# Fitting a helical minibinder to the strands of a TonB-dependent receptor

A surface built from β-strands poses an awkward chemical problem, because most of its backbone groups are already hydrogen-bonded to one another and a partner must work largely with the side chains. At the site studied here, on a bacterial TonB-dependent receptor, these were a mixture of aliphatic, aromatic and polar groups, interrupted by glycines and bordered by loops. The starting design was a three-helix minibinder of 63 residues.

Target sequence: MDTTDYELWLAINGLSKHPGKEEQYNQENNGAGITVANGNNRLSIGQYQNSINRLSQYVDYLRELDLGYIKPGLAGGVVTGYGDPQPYILPNVAIGNDNYRANIRYTPEVDGVTPETWMLNFEYRLK

Starting binder sequence: MEEEIKRALLYEYRRLMRAGTPEARRRAEFVKKQYRLAKIVLDGGSDEDLADLMDDVFYFLRQ

Folding the sequences together gives this model.
């Protein structure tokens, strides 16, 4: 396979919302990443300032269903910046077209583990 | 635009290496992996190159 047929995207991180806990967490998660895409498969490597004001670095794989301008999917990966590296599997919904995307990702609340979190970033196609 | 991402990543790598702390050098290594990803797509590579990079990034972040 020739990887020059793949898409290359710039990711612009990011915003988050922690319902009912906004005073405890940083919700301006500034950072950047790179996404490589082929069809409904997306690989991303990036960083951002996380909810506890530390650098998070991540790598993930997103598999989507192509429903047109809306694409629901699941992302699996690893993120740092919260002590030990944290594996995750999270639902994602992308809204956009062939050149621009907004990604909405959701972490459900698990008592003693994670707060409920909605995350938003944007992607712009470079190639 | 697509070649500018490679320049931006090299600039960031050099900035971090000039800072010189162990933390900055580790961050620079991550930036270098992002550069490799961009290069695989822009300059060509194989599925094996991509898979090797993916494994390397996962290992790096789990340390």
């Amino acid at each position: 396979m020739d990887t020059t047929d793949y898409e290359l995207w710039l990711a612009i991180n990011g915003l988050s919302k922690h319902p009912g806990k906004e005073e405890q967490y940083n919700q301006e998660n500034n950072g950047a990443g790179i996404t490589v895409a082929n069809g409904n498969n997306r690989l991303s490597i990036g960083q951002y300032q996380n909810s506890i004001n530390r650098l998070s670095q991540y790598v993930d794989y997103l598999r989507e269903l192509d429903l047109g301008y809306i694409k629901p999917g699941l992302a699996g990966g690893v993120v740092t910046g919260y002590g030990d590296p944290q594996p995750y599997i999270l639902p994602n919904v992308a809204i956009g077209n062939d050149n621009y995307r907004a990604n909405i990702r959701y972490t459900p609340e698990v008592d003693g583990v994670t707060p409920e979190t909605w995350m938003l970033n944007f992607e712009y196609r470079l190639k | 635009m697509e070649e500018e991402i490679k320049r931006a990543l090299l600039y960031e790598y050099r900035r971090l290496m000039r800072a010189g702390t162990p933390e900055a050098r580790r961050r620079a290594e991550f930036v270098k992996k992002q550069y490799r990803l961009a290069k695989i797509v822009l300059d060509g590579g194989s599925d094996e190159d991509l898979a090797d990079l993916m494994d390397d990034v996962f290992y790096f972040l789990r340390q």

All structures were predicted, and every judgement of binding was computed from them rather than measured. Each candidate was made by changing the current lead, initially the starting design, and was compared with it.

## 1. Positions 41 and 57

The first candidate changed V to H at position 41 and V to T at position 57. Binder V41 had rested against target Y6, V36 and K127, and V57 against target I45 and V59. Should these changes be made, the prediction ran, recognition would deteriorate sharply. No reliable binding arrangement emerged, possibly because both changes put polar groups against largely nonpolar surface.

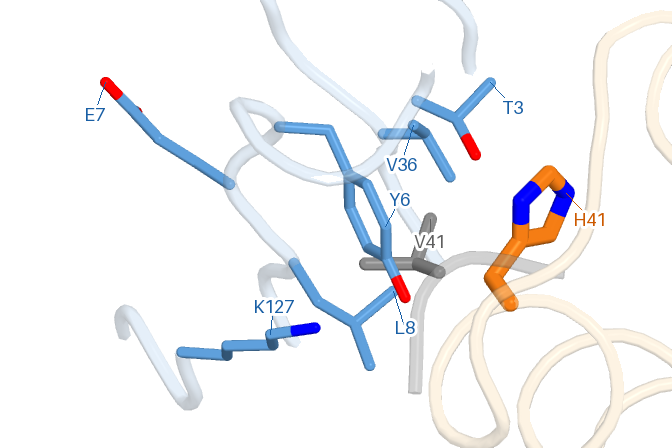
V to H at position 41, with the old side chain gray, the new one orange and target residues, including Y6, V36 and K127, blue. Here and below, any dashes link polar atoms that lie close in one sampled model; the text counts only contacts that most of the models share.

## 2. Positions 30, 34 and 42

The second helix received F to Q at position 30, Q to L at 34 and L to T at 42. Binder F30 had covered target G46 and Q57, Q34 had hydrogen-bonded to target Q47 and the I45 backbone, and L42 had touched target L8 and K127. When it came to these changes, predicted binding got worse. The binder could not be placed with confidence; losing the aromatic ring or the hydrogen-bonding amide may have contributed.

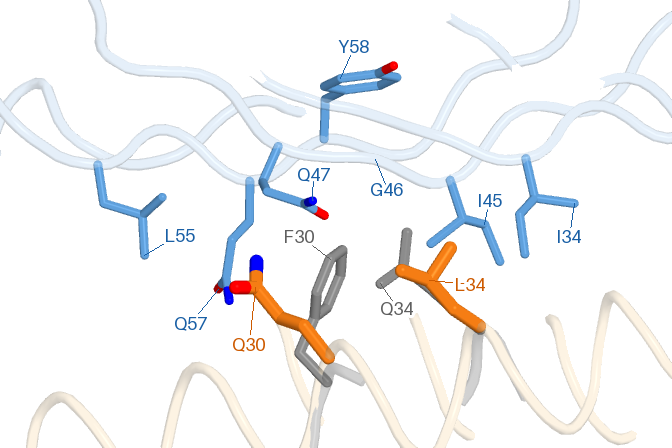
Q to L at position 34 and F to Q at 30, overlaid on the earlier pose near target I45, G46, Q47 and Q57.

## 3. Positions 38, 42 and 62

This candidate combined A to V at position 38, L to V at 42 and R to F at 62. Binder A38 had only grazed target L8 and I34, as R62 had target P85, while L42 lay against target L8 and K127. With these installed, the design was predicted to be a far superior binder, and it became the current lead.

Binder V38 now pressed against target L8 and I34, and F62 against target V78 and P85, whereas V42 made only glancing contact. Added nonpolar packing in separate regions probably outweighed the loss at 42, although no change was tested alone.

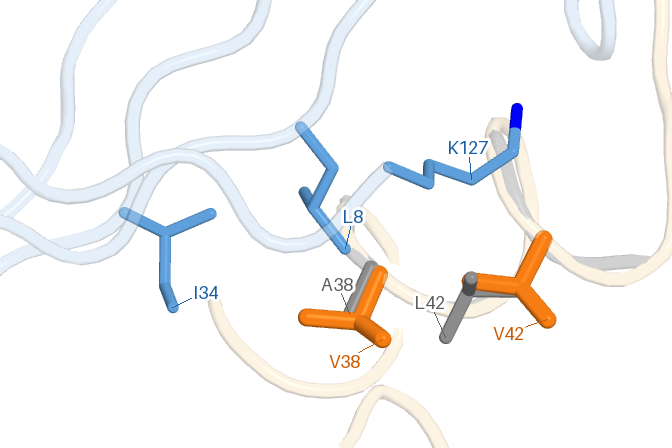
L to V at position 42 and A to V at 38, beside target L8, I34 and K127.

## 4. Positions 40, 61 and 62

The changes were I to V at position 40, L to Y at 61 and F to M at 62. Binder I40 had met target T3 through packing and a backbone hydrogen bond, L61 had sat among target Q57, Y58, V59 and T80, and F62 had covered target V78 and P85. If these were introduced, binding was expected to weaken greatly. The model gave no dependable complex. Tyrosine may have crowded the leucine's site, while methionine gave up the flat ring beside it.

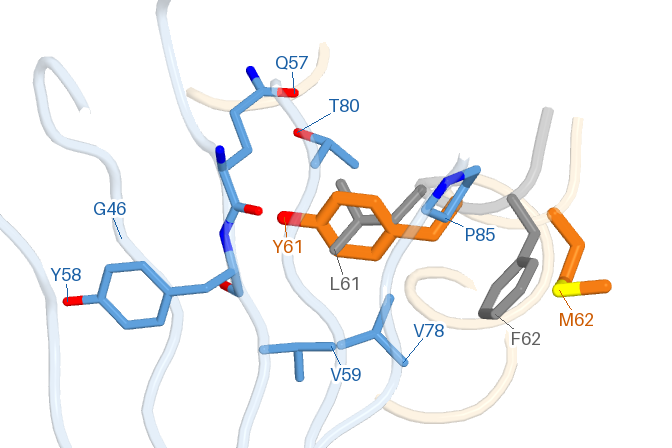
L to Y at position 61 and F to M at 62, overlaid on the earlier pose near target Y58, V59, V78 and P85.

## 5. Positions 33, 45 and 61

Next came K to R at position 33, G to Q at 45 and L to F at 61. Binder K33 had lacked a steady partner, the G45 backbone had hydrogen-bonded to target T3, and L61 had contacted target Q57, Y58, V59 and T80. Where these changes were made, computed affinity fell steeply, and the binder's placement became uncertain. A ring at 61 was again suspect, though the loop may also have needed glycine's backbone freedom.

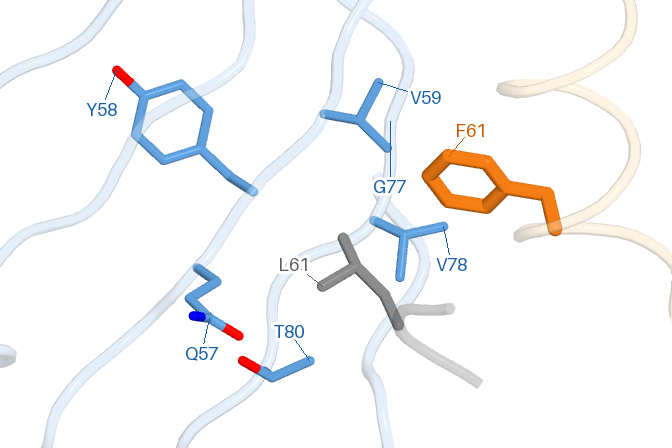
L to F at position 61, overlaid on the earlier pose among target Q57, Y58, V59 and T80.

## 6. Positions 37, 40 and 45

This candidate carried L to S at position 37, I to S at 40 and G to T at 45. Binder L37 had nestled among target I34, V36 and I45, while I40 and G45 held target T3. Should all three be made, recognition was predicted to deteriorate severely. No convincing complex formed in the model, plausibly because serine is too small and polar to cover the aliphatic patch beneath L37.

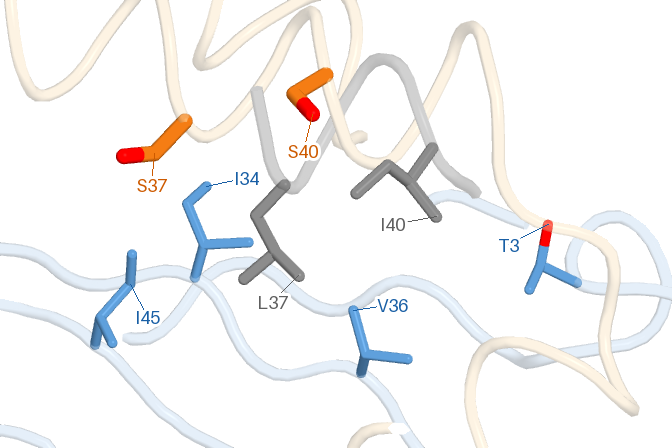
L to S at position 37 and I to S at 40, overlaid on the earlier pose near target T3, I34, V36 and I45.

## 7. Positions 47, 50 and 58

The third helix received D to W at position 47, L to M at 50 and F to M at 58. Binder D47 had touched target M1 and hydrogen-bonded to target Y6, L50 had met target Y6 and L43, and F58 target V78. As for these changes, predicted binding stayed about where it was, and the current lead was kept.

Binder W47 lay against target Y6 and hydrogen-bonded to the target M1 backbone, M50 only brushed target L43, and M58 retained target V78. Binder Q34 lost its bond to target Q47, and M54 and V57 left target I45. The tryptophan's contacts may have offset these losses.

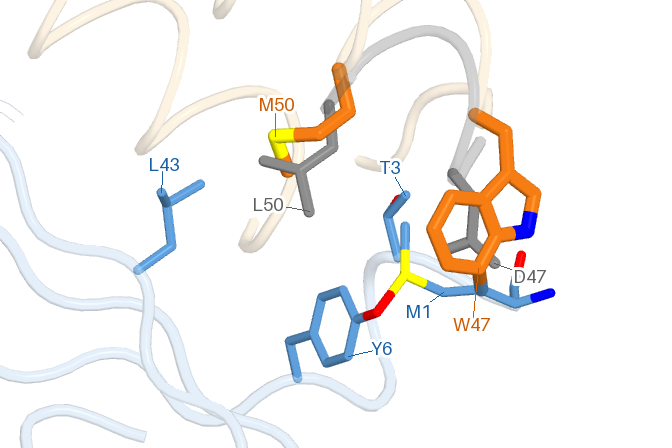
D to W at position 47 and L to M at 50, beside target M1, Y6 and L43.

## 8. Positions 40 and 61

Here I to Q at position 40 accompanied L to V at 61. The isoleucine had engaged target T3, and the leucine target Q57, Y58, V59 and T80. With both installed, the candidate was modelled as a far inferior binder.

Binder Q40 kept only the backbone bond to target T3, and V61 reached target V59 and V78. Binder G45 and L50 gained contacts with target T3, but contacts elsewhere with target L43, I45 and Q47 were lost. Taken with the aromatic variants, this suggested that position 61 suited leucine's particular shape.

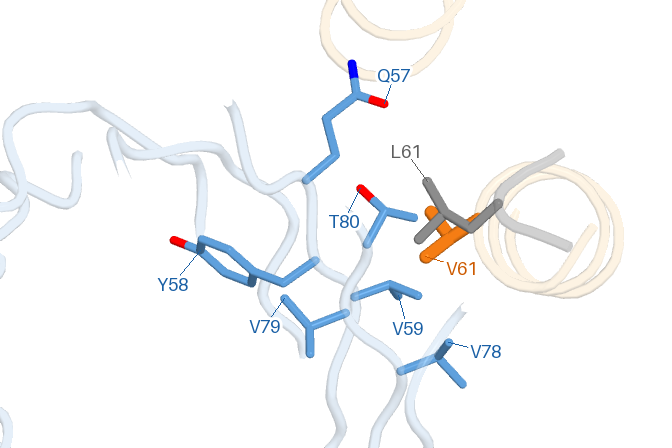
L to V at position 61, among target Q57, Y58, V59, V78 and T80.

## 9. Positions 5 and 41

The changes were I to L at position 5 and V to A at 41. In the current lead, I5 touched target L10 and L126, while V41 touched target Y6 and V36 and made a backbone hydrogen bond to target K127. If this pair was introduced, binding was predicted to improve, and the candidate became the current lead.

Binder L5 now met target I34 and L126, and A41 met target L8 and V36 while keeping its backbone bond. Binder I40 and G45 released target T3, as I40, L50 and L53 gained target Y6, V36 and I45, respectively. The smaller alanine may have let the helices settle against the strands.

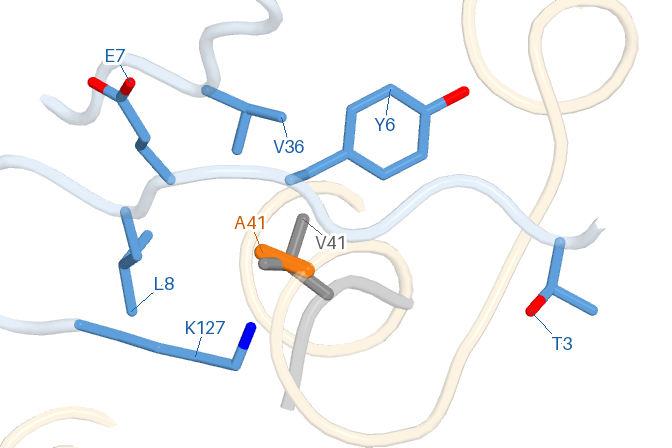
V to A at position 41, beside target Y6, L8, V36 and K127.

## 10. Positions 2, 34 and 41

This candidate combined E to R at position 2, Q to M at 34 and A to V at 41. Binder E2 had touched target K127, Q34 had hydrogen-bonded to target I45 and Q47, and A41 had fitted against target L8 and V36. Where these changes were made, predicted affinity dropped sharply.

Binder R2 contacted target L126 and K127, and M34 lay on target G33, I34 and I45 without the amide's bonds. Binder V41 returned to target Y6 and V36, the target T3 contacts reappeared, and the packing gained by binder I40, L50 and L53 vanished. This reversal implied that size at 41 governed seating, although the lost hydrogen bonds could also explain the outcome.

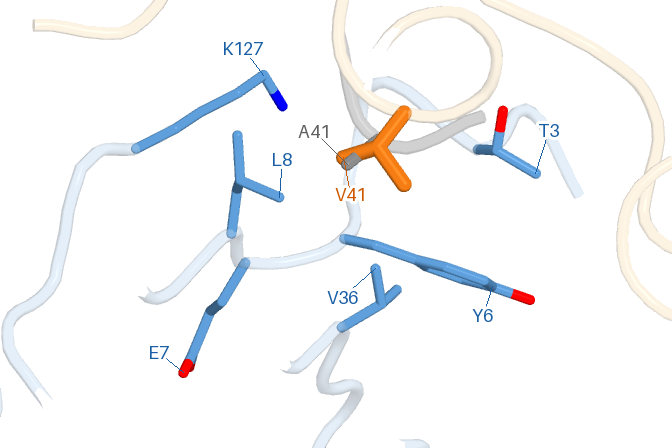
A to V at position 41, beside target T3, Y6, L8 and V36.

## 11. Positions 27, 40 and 50

Next were R to L at position 27, I to M at 40 and L to D at 50. Binder R27 had leaned on target L55, I40 on target Y6, and L50 on target Y6, V36 and L43. Should these be made, recognition was expected to deteriorate greatly. The binding geometry was unresolved; burying aspartate's charge in a nonpolar patch was a likely penalty.

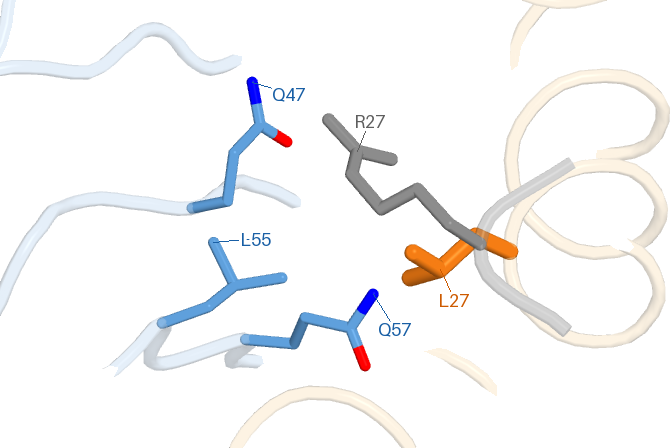
R to L at position 27, overlaid on the earlier pose near target Q47, L55 and Q57.

## 12. Positions 34, 38 and 41

The second helix received Q to T at position 34, V to N at 38 and A to R at 41. Binder Q34 had bonded to target I45 and Q47, V38 had covered target L8 and I34, and A41 target L8 and V36. When it came to this set, computed binding got far worse, with no trustworthy placement. Arginine probably lacked room, asparagine was polar for its surroundings, and threonine may have fallen short of glutamine's partners.

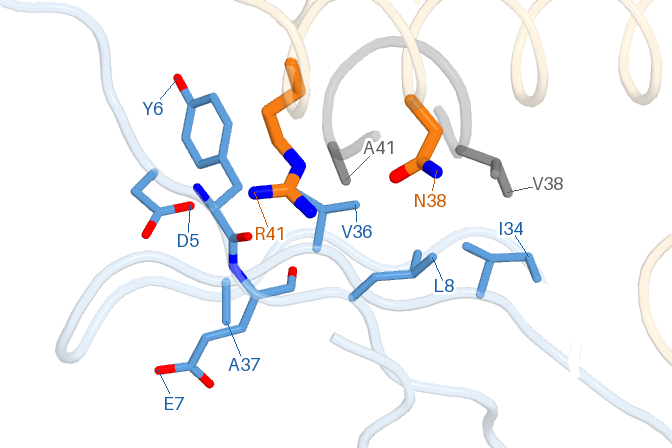
A to R at position 41 and V to N at 38, overlaid on the earlier pose near target Y6, L8, I34 and V36.

## 13. Positions 2, 5 and 27

This candidate carried E to V at position 2, L to I at 5 and R to L at 27. Binder E2 had contacted target K127, L5 target I34 and L126, and R27 target L55. With these installed, the design was predicted to be an inferior binder.

Binder V2 reached target L8 and L126, but I5 shifted to target L10, and L27 merely skimmed target L55 and Q57. Isoleucine's branching at 5 or the shorter reach at 27 may have loosened the fit.

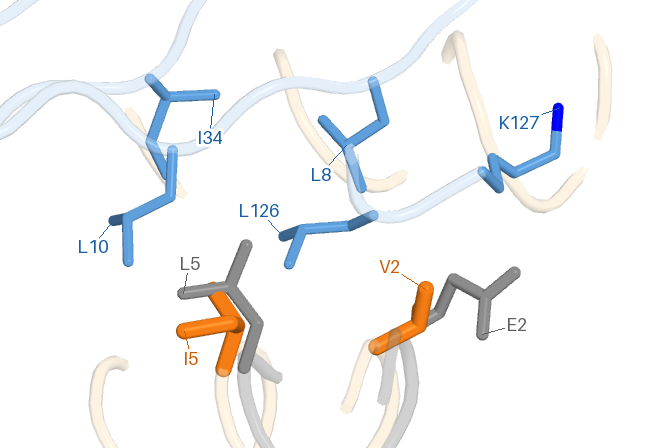
L to I at position 5 and E to V at 2, beside target L8, L10, I34 and L126.

## 14. Positions 27, 30 and 37

The changes were R to L at position 27, F to Y at 30 and L to Y at 37. Binder R27 had met target L55, F30 target I45, G46 and Q57, and L37 target I34, V36 and I45. If these were introduced, modelled binding weakened severely, and no credible arrangement remained. The tyrosines may have forced hydroxyl groups and extra bulk into closely fitted sites.

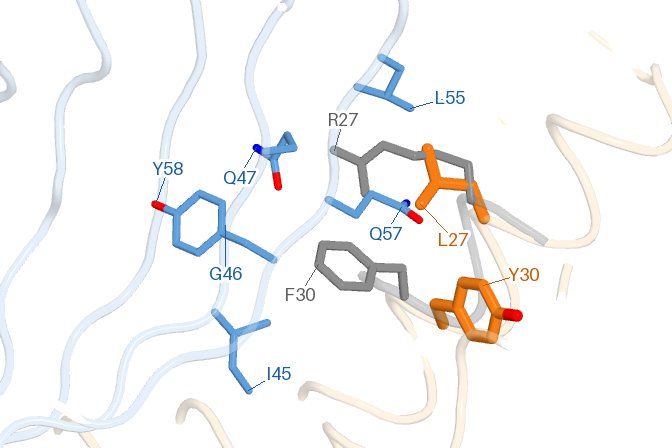
F to Y at position 30 and R to L at 27, overlaid on the earlier pose near target G46, L55 and Q57.

## 15. Positions 2 and 57

Here E to K at position 2 accompanied V to Y at 57. The glutamate had touched target K127, and the valine target I45 and V59. Where both changes were made, predicted affinity fell steeply.

The binder adopted a different pose, in which K2 had no stable partner and Y57 lay against target L74, I89 and P91, hydrogen-bonding to the I89 backbone. The ring presumably did not fit the valine's site, and its new contacts did not compensate.

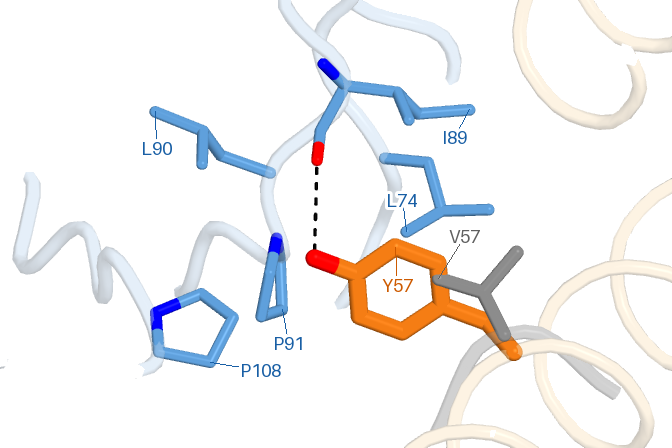
V to Y at position 57, with the old binder overlaid on the new pose, near target L74, I89 and P91.

## 16. Positions 8, 54 and 58

This candidate combined A to F at position 8, M to A at 54 and F to L at 58. Binder A8 had made no steady contact, M54 had touched target L43 and Y61, and F58 target V78. Should these be made, recognition was predicted to improve, and the candidate became the current lead.

Binder F8 still lacked a consistent partner, A54 kept target L43, and L58 spanned target V59 and V78, while L61 lost target Q57. Smaller side chains may have seated the third helix more comfortably, but the contacts did not clearly explain the gain.

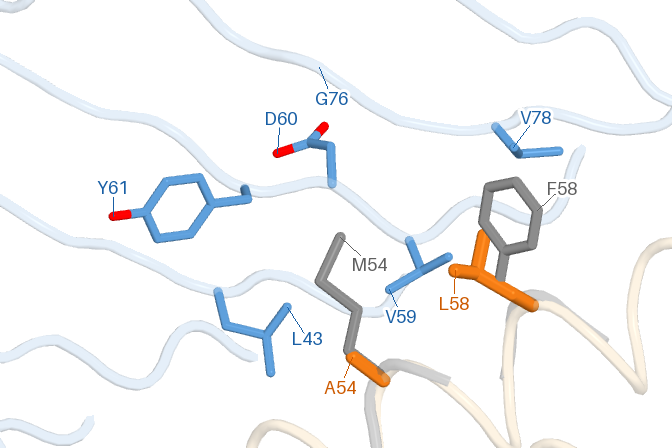
M to A at position 54 and F to L at 58, beside target L43, V59, Y61 and V78.

## The resulting design and the target's preferences

Candidate 16 was the best design overall, carrying the changes of candidates 3, 9 and 16. Its interface was confidently modelled, and its predicted binding was far better than that of the starting design.

Final binder sequence: MEEELKRFLLYEYRRLMRAGTPEARRRAEFVKKQYRLVKIAVDGGSDEDLADLADDVLYFLFQ

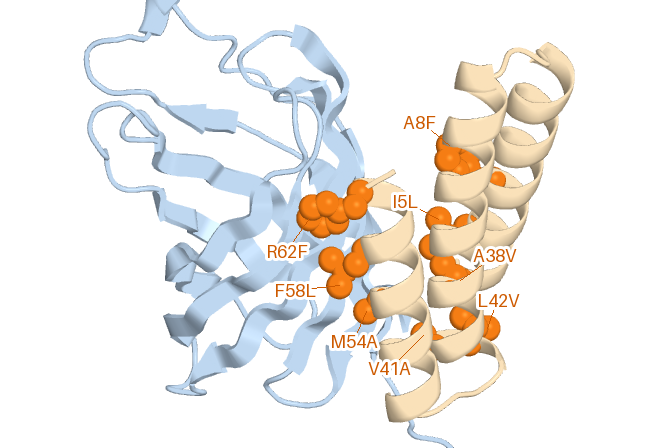
The final complex, with the target pale blue, the binder pale orange and side chains that differ from the start as orange spheres.

Because changes always came in groups, preferences at single positions remained inferences. The predictions favored a mainly aliphatic binder face, with L5, L37, V38 and a small A41 over the patch formed by target L8, I34 and V36, and with I40 and L50 against target Y6. Beside these, they favored an unsubstituted phenyl ring at 30 over target G46, a long arginine at 27 on target L55, and a glutamine at 34 able to hydrogen-bond to the target I45 backbone. Along the third helix they favored compact A54 and V57, leucines at 58 and 61 around target V59 and V78, and phenylalanine at 62 reaching target P85.

Candidates fared poorly in the predictions when they put polar or charged groups at binder positions 37, 38, 41 or 50, aromatic rings at 37, 57 or 61, or replacements for Q34 or the loop residue G45. Overall, the predictions favored nonpolar side chains sized to lie closely against the strands, with a hydrogen-bonding amide retained among them.